User: The target is 1-acyl-sn-glycerol-3-phosphate acyltransferase from Lactobacillales.

Target sequence: MFFSSLRLLVRLLVLLLNGRMTVVGKENLPKDDNYILIAPHRSWIDPVFLVLAASPKQFSFMAKKELFKNPAFRWLITKMNAFPVDRKNPGPSAIKTPVKILKETDLSLVIFPTGTRHSTELKGGAVTIAKMSKKPIIPVVYHGPYTFKDLLKRKPAIVRFGEPFMVERKLEGIKDTTAHYSERIQQAFNDLDAE

Starting nanobody, numbered sequentially: QVQLVQSGGGLVQAGGSLRLSCAASVRLSDLVEMGWYRQAPGKQRELVADILDDGDTDYADSGKGRFTISRDNAKNTVYLQMNRLKPEDTAVYYCHALDLQYIGELAWGQGTQVTVSS

All structures and effects of substitutions here are computed predictions, not measurements.

Gain, loss or no change from p.Asp58Tyr + p.Ile103Val? The binder's CDR2 Asp58 forms a salt bridge with target Lys170, and its CDR3 Ile103 grazes target Ile95, Gly124, Gly125 and Thr128.

Model: A large predicted loss. The mutant has no reliable pose, so neither substitution can be singled out.

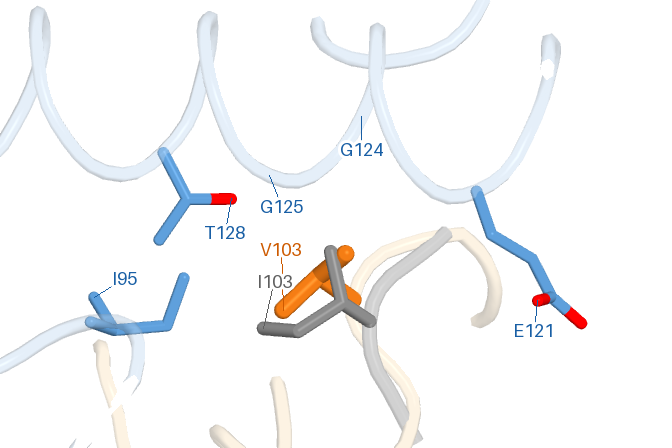
Position 103 with p.Ile103Val near target Ile95, Gly124 and Thr128, showing the old side chain gray, the new one orange and target residues blue. Throughout, dashed lines are the polar contacts of just the one model drawn; the text follows the consensus of the predictions, so the two can differ.

User: If we introduce p.Leu98Arg, should the binder improve? Leu98 in CDR3 lightly touches target Thr128 and Thr178.

Model: No, expect a decline. The pose becomes uncertain, leaving no contacts to explain why.

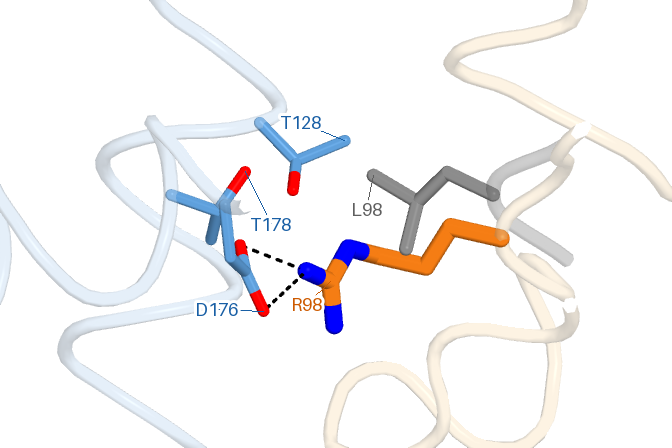
The p.Leu98Arg site with target Thr128, Asp176 and Thr178.

User: Verdict on p.Gly104Ser? This CDR3 glycine just reaches target Asp176.

Model: Predicted beneficial, making this the running best. Serine has the same faint contact, so contacts don't explain the gain. It may restrain the loop, being less flexible than glycine.

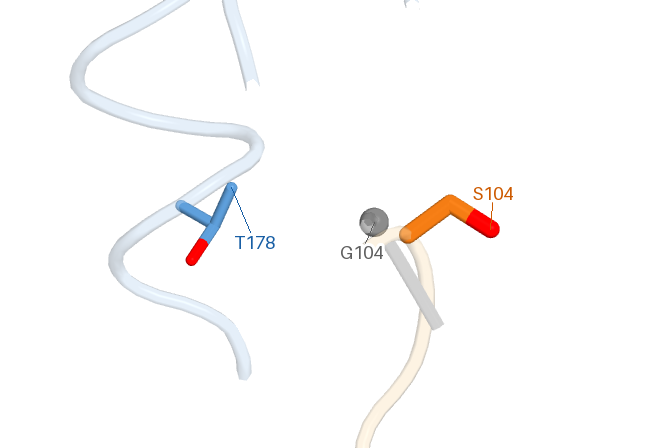
The p.Gly104Ser site with target Thr178.

User: Gain, loss or no change from p.Leu100Phe? Leu100 in CDR3 rests against target Pro92, Ile95 and Lys96.

Model: A predicted loss. Phenylalanine keeps those partners and adds target Met132, while binder Tyr37 gains a hydrogen bond to the target's Ile174 backbone. However, binder Leu52, Asp53 and Gln101 lose packing against target Lys131, Met132 and Pro92, respectively. In this setting the ring may unsettle its neighbours.

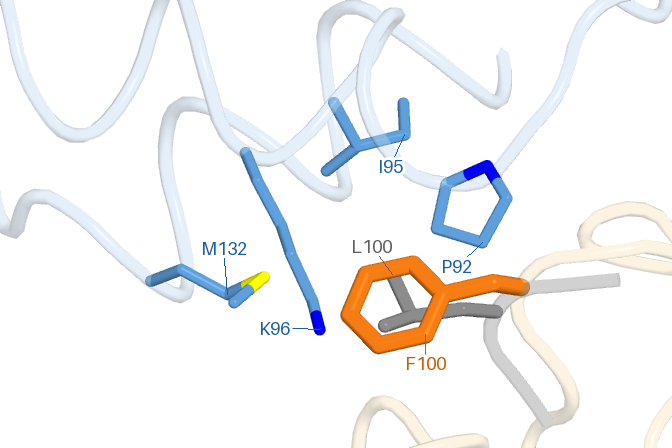
The p.Leu100Phe site with target Pro92, Ile95, Lys96 and Met132.

User: Should we expect improvement from p.Ser29Gly + p.Asp53Ser? Ser29 in CDR1 makes a backbone hydrogen bond with target Lys96, and Asp53 in CDR2 leans on target Met132.

Model: No, expect a decline. Both contacts fade to a light touch, which a new salt bridge from binder Asp30 to target Lys96 apparently cannot offset.

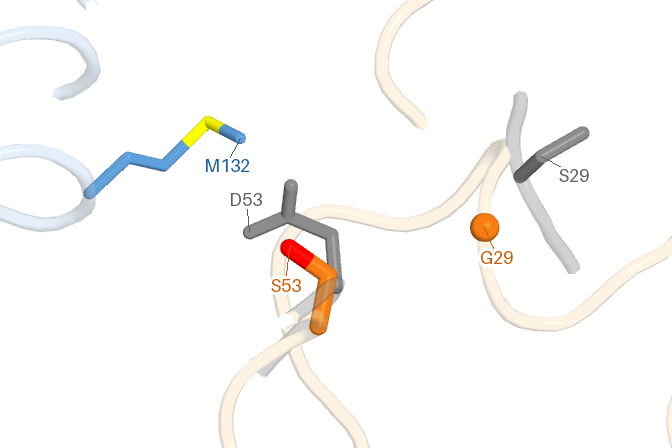
The p.Ser29Gly + p.Asp53Ser mutant with target Met132.

User: Verdict on p.Leu52Phe + p.Glu105Arg? Leu52 in CDR2 sits against target Lys131 and Arg169, while Glu105 in CDR3 has no persistent partner.

Model: Predicted strongly detrimental, with no dependable pose. Either extra bulk at 52 or added positive charge near a lysine-rich surface could be responsible.

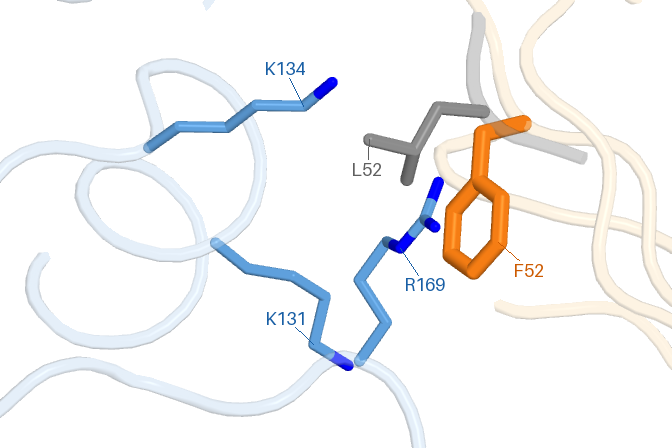
The p.Leu52Phe site with target Lys131, Lys134 and Arg169.

User: Gain, loss or no change from p.Asp56Ala + p.Leu106Ile? Asp56 in CDR2 forms salt bridges with target Lys134 and Arg169, plus a backbone hydrogen bond with the latter. Leu106 in CDR3 lies against target Asp176.

Model: A large predicted loss. Ala56 only brushes its former partners, and Ile106 grazes target Lys175. Binder Asp58 also loses its bridge to target Lys170, and binder Gln101 its packing against target Pro92. Removing the carboxylate at 56 is a likely cause, though it isn't tested alone.

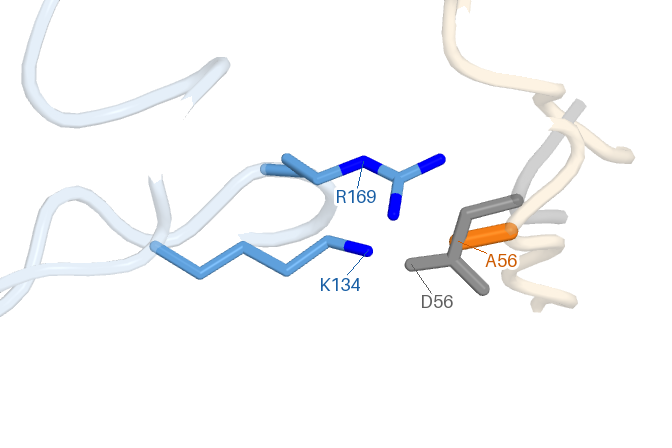
The p.Asp56Ala site with target Lys134 and Arg169.

User: Would p.Asp54Ser + p.Ile103Leu improve the binder? Asp54 in CDR2 pairs with target Lys103 and Lys134, and binder Ile103 now contacts target Gly124.

Model: No, expect a steep decline. The mutant cannot be placed reliably. Serine gives up the negative charge and leucine reshapes a CDR3 contact, and either could matter.

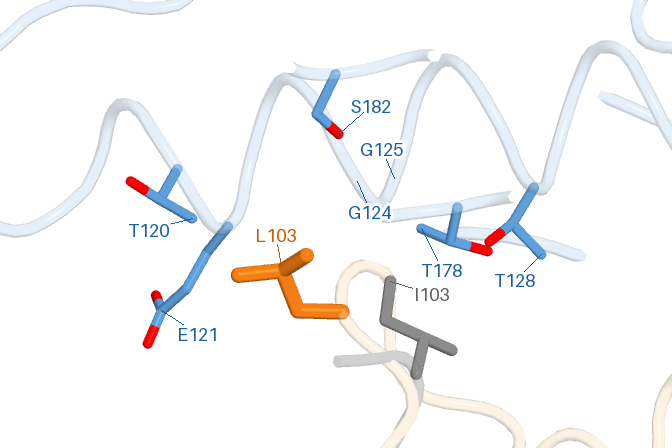
The p.Ile103Leu variant laid onto the earlier design's pose, with target Glu121, Gly124, Gly125 and Thr128.

User: Verdict on p.Leu100Phe + p.Leu106Glu? These leucines meet the target's Pro92, Ile95 and Lys96 patch and its Asp176, respectively.

Model: Predicted strongly detrimental, and the pose is unresolved. Phe100 alone costs less, so Glu106 probably adds harm, perhaps by repelling target Asp176.

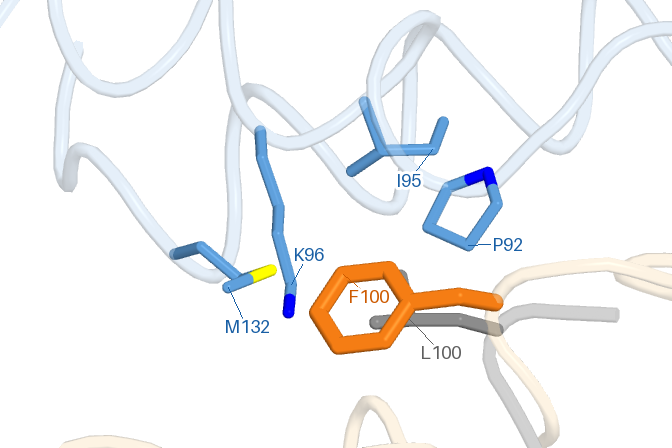
The p.Leu100Phe site with target Pro92, Ile95, Lys96 and Met132.

User: Gain, loss or no change from p.Tyr59Ile + p.Ile103Val? Tyr59 in CDR2 makes a backbone hydrogen bond with target Lys170, and Ile103 rests on target Gly124.

Model: A predicted loss. Ile59 has no lasting contact, and the shorter Val103 meets target Thr128 instead. Either the lost bond or the shifted packing may account for it.

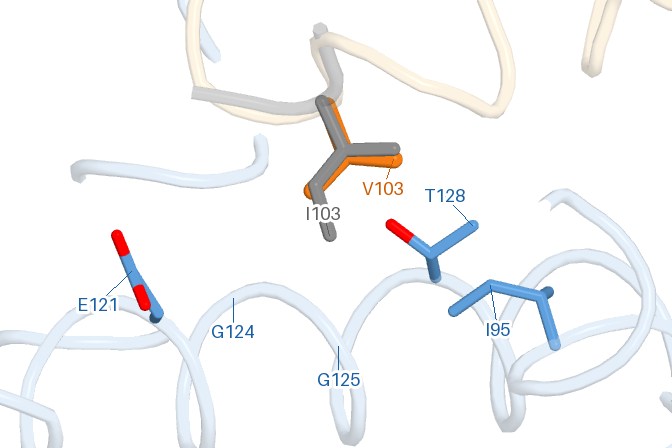
The p.Ile103Val site with target Gly124, Gly125 and Thr128.

User: Should p.Leu98Ile + p.Ile103Met bring an improvement? Leu98 skims target Thr128, Lys131 and Thr178, while Ile103 sits against target Gly124.

Model: No, expect a large decline, without a trustworthy pose. Both replacements are hydrophobic, so side-chain shape may matter, but their effects can't be separated.

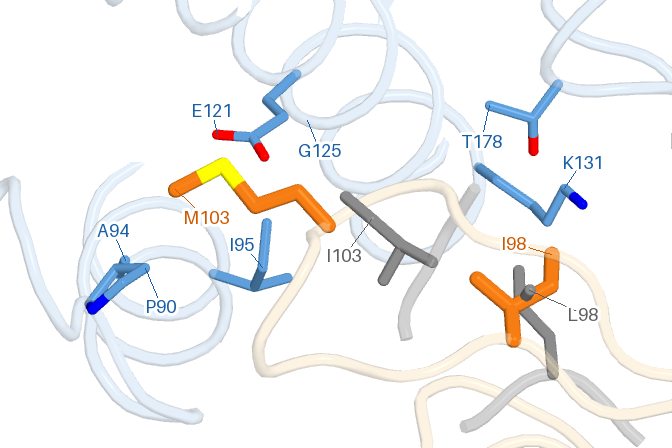
The p.Leu98Ile + p.Ile103Met mutant with target Ile95, Glu121, Lys131 and Thr178.

User: Verdict on p.Leu98Arg + p.Leu100Phe? Leu98 has only those faint contacts, and Leu100 covers target Pro92, Ile95 and Lys96.

Model: Predicted beneficial, and this becomes the running best. Arg98 forms a salt bridge with target Asp176 and packs against Thr178, despite approaching the target's positive Lys131. Phe100 keeps leucine's partners. Binder Asp53 trades target Met132 for a bridge to Lys96, which binder Ser29 releases, and binder Leu52 picks up Met132.

Each substitution loses alone, so they may depend on each other. Arg98 alone is tested only without Ser104, however, so the serine could also matter.

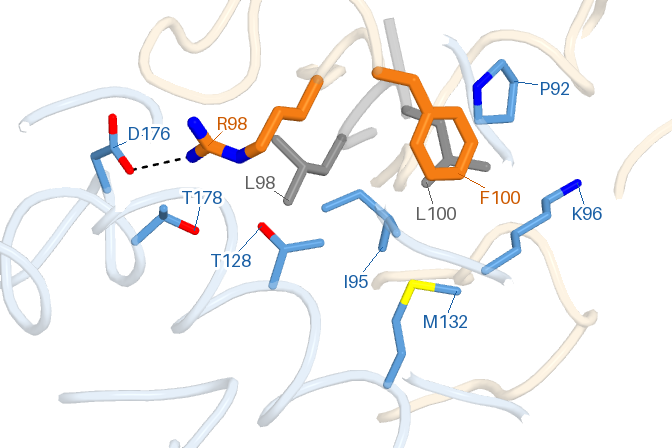
The p.Leu98Arg + p.Leu100Phe mutant with target Pro92, Ile95, Lys96, Asp176 and Thr178.

User: Gain, loss or no change from p.Ile51Gln + p.Tyr59Gln? Ile51 in CDR2 grazes target Arg169, and Tyr59 has its backbone hydrogen bond with target Lys170.

Model: No real change is predicted, so the running best stays. Both contacts persist, and binder Asp50 adds a backbone hydrogen bond with target Arg169. The bond at 59 apparently needs no aromatic ring, though the isoleucine mutant loses it.

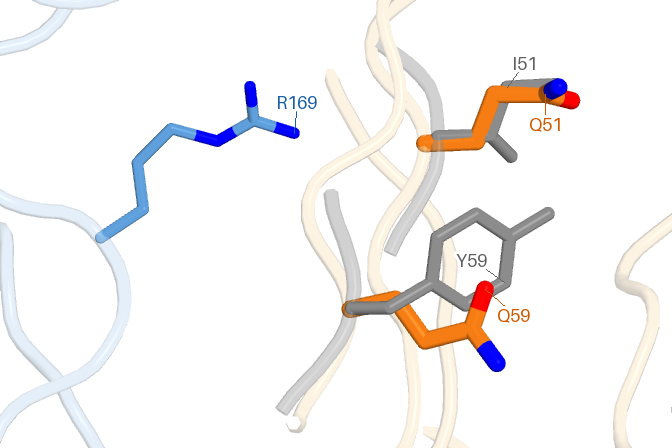
The p.Ile51Gln + p.Tyr59Gln mutant with target Arg169.

User: If we introduce p.Thr57Pro + p.Phe100Gly, should the binder improve? Thr57 in CDR2 brushes target Arg169, and Phe100 covers target Pro92, Ile95 and Lys96.

Model: No, expect a sharp decline. Pro57 keeps the light touch, but Gly100 has no stable contact. Uncovering that helical patch is the likelier cause, although proline could also strain CDR2.

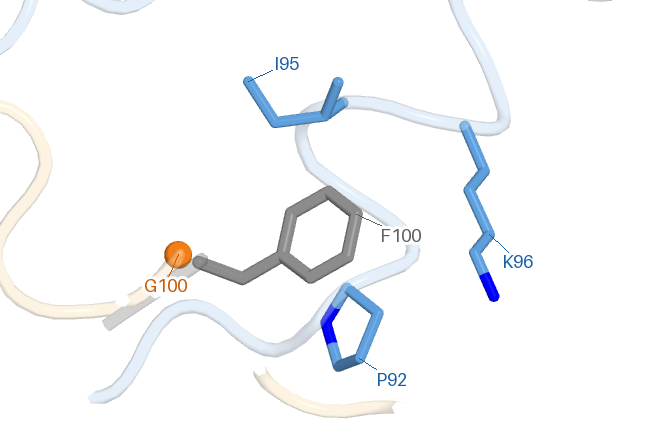
The p.Phe100Gly site with target Pro92, Ile95 and Lys96.

User: Verdict on p.Asp58Tyr + p.Asp99Glu? Asp58 lies against target Arg169 and Lys170, forming a salt bridge with the lysine. Asp99 in CDR3 has no regular partner.

Model: Predicted beneficial, giving a new running best. Tyr58 packs against both target residues, as suits a ring beside long side chains, and binder framework Glu46 takes over the salt bridge. Glu99 still has no steady contact. Binder Tyr37 and Tyr59 lose hydrogen bonds, but binder Arg98 no longer crowds target Lys131.

Neither substitution is isolated, and Tyr58 fares badly with Val103 in the starting design, so context probably matters.

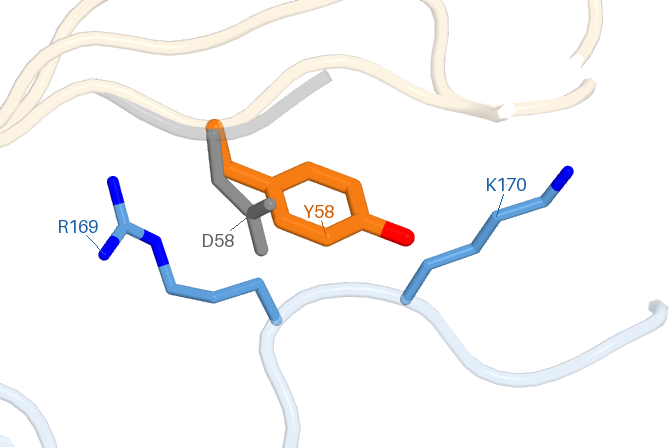
The p.Asp58Tyr site with target Arg169 and Lys170.

User: Gain, loss or no change from p.Ser29Val? Ser29 now only skims target Pro92 and Lys96.

Model: No meaningful change is predicted, and serine stays. Valine just reaches target Lys96, suggesting this position is now peripheral.

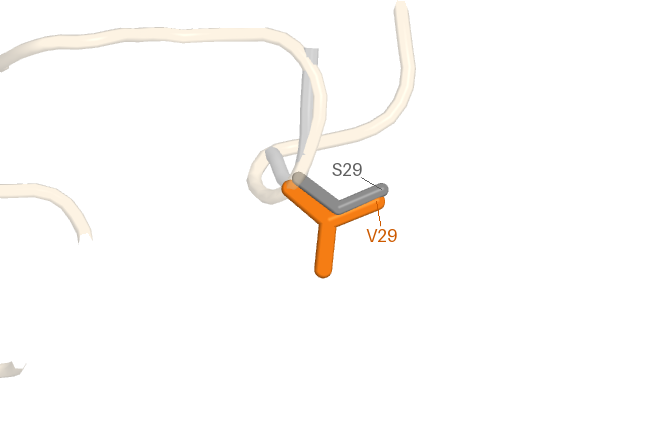
The p.Ser29Val site, with no target residue close enough to draw.

User: Should we expect p.Leu52Trp + p.Gln101Ile to help? Leu52 nestles against target Lys131, Met132 and Arg169, while Gln101 in CDR3 grazes target Asn89 and Pro90.

Model: No, expect a large decline. Trp52 keeps those partners and Ile101 meets target Gly91, but the charge pairing shifts. Binder Glu33 switches from target Lys131 to Lys170, while binder Glu46 and Asp50 lose their bridges to target Lys170 and Arg169. A bulky ring at 52 may disturb this network, consistent with the Phe52 mutant, though neither is tested alone.

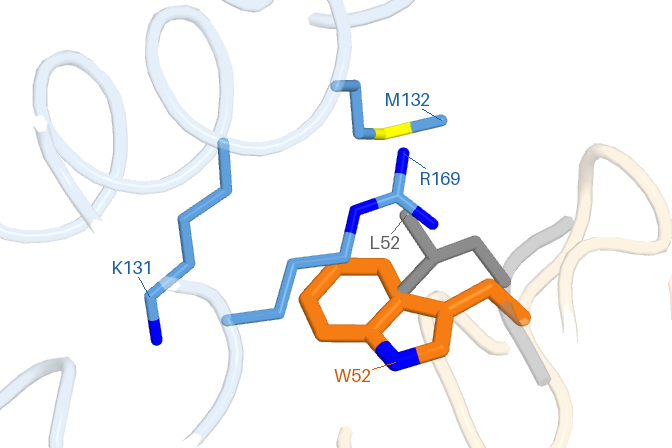
The p.Leu52Trp site with target Lys131, Met132 and Arg169.

User: Which design is best overall?

Model: The one carrying p.Asp58Tyr + p.Leu98Arg + p.Asp99Glu + p.Leu100Phe + p.Gly104Ser. It is predicted to be far better than the start, with a confidently modelled interface.

Its sequence: QVQLVQSGGGLVQAGGSLRLSCAASVRLSDLVEMGWYRQAPGKQRELVADILDDGDTYYADSGKGRFTISRDNAKNTVYLQMNRLKPEDTAVYYCHAREFQYISELAWGQGTQVTVSS

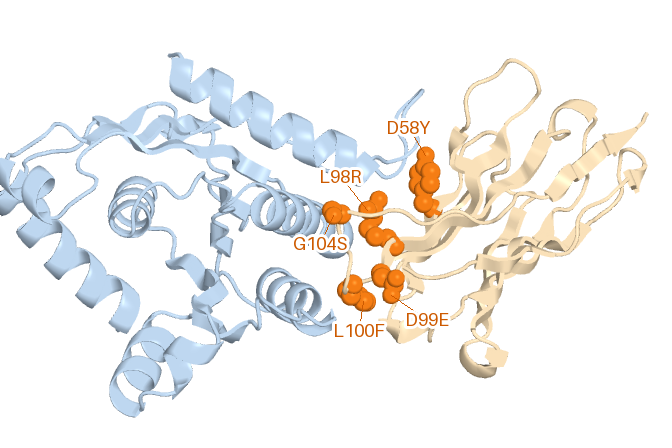
The whole final complex, with the target pale blue, the binder pale orange and side chains that differ from the start as orange spheres.

User: What does this target want from a binder?

Model: The predictions favor acidic side chains facing its basic surface. Binder Glu33 pairs with target Lys131, Glu46 with Lys170, Asp50 with Arg169, Asp53 with Lys96, Asp54 with Lys103, and Asp56 with Lys134 and Arg169. Among these, binder Leu52 and Tyr58 supply packing, while framework Tyr37 and Trp108 flank target Lys175.

In CDR3, they favor a substantial hydrophobic residue at 100 over target Pro92, Ile95 and Lys96, and isoleucine at 103 against target Gly124, Gly125 and Thr128. Binder Ser104 ends up beside target Thr120, and Leu106 against target Asp176. Arginine at 98 can pair with that aspartate, but is favored only alongside Phe100 and Ser104.

They disfavor removing the acids at binder positions 54 and 56, aromatic rings at 52, glycine at 100, glutamate at 106 and the tested replacements for Ile103. These warnings all come from paired substitutions, so individual blame remains an inference.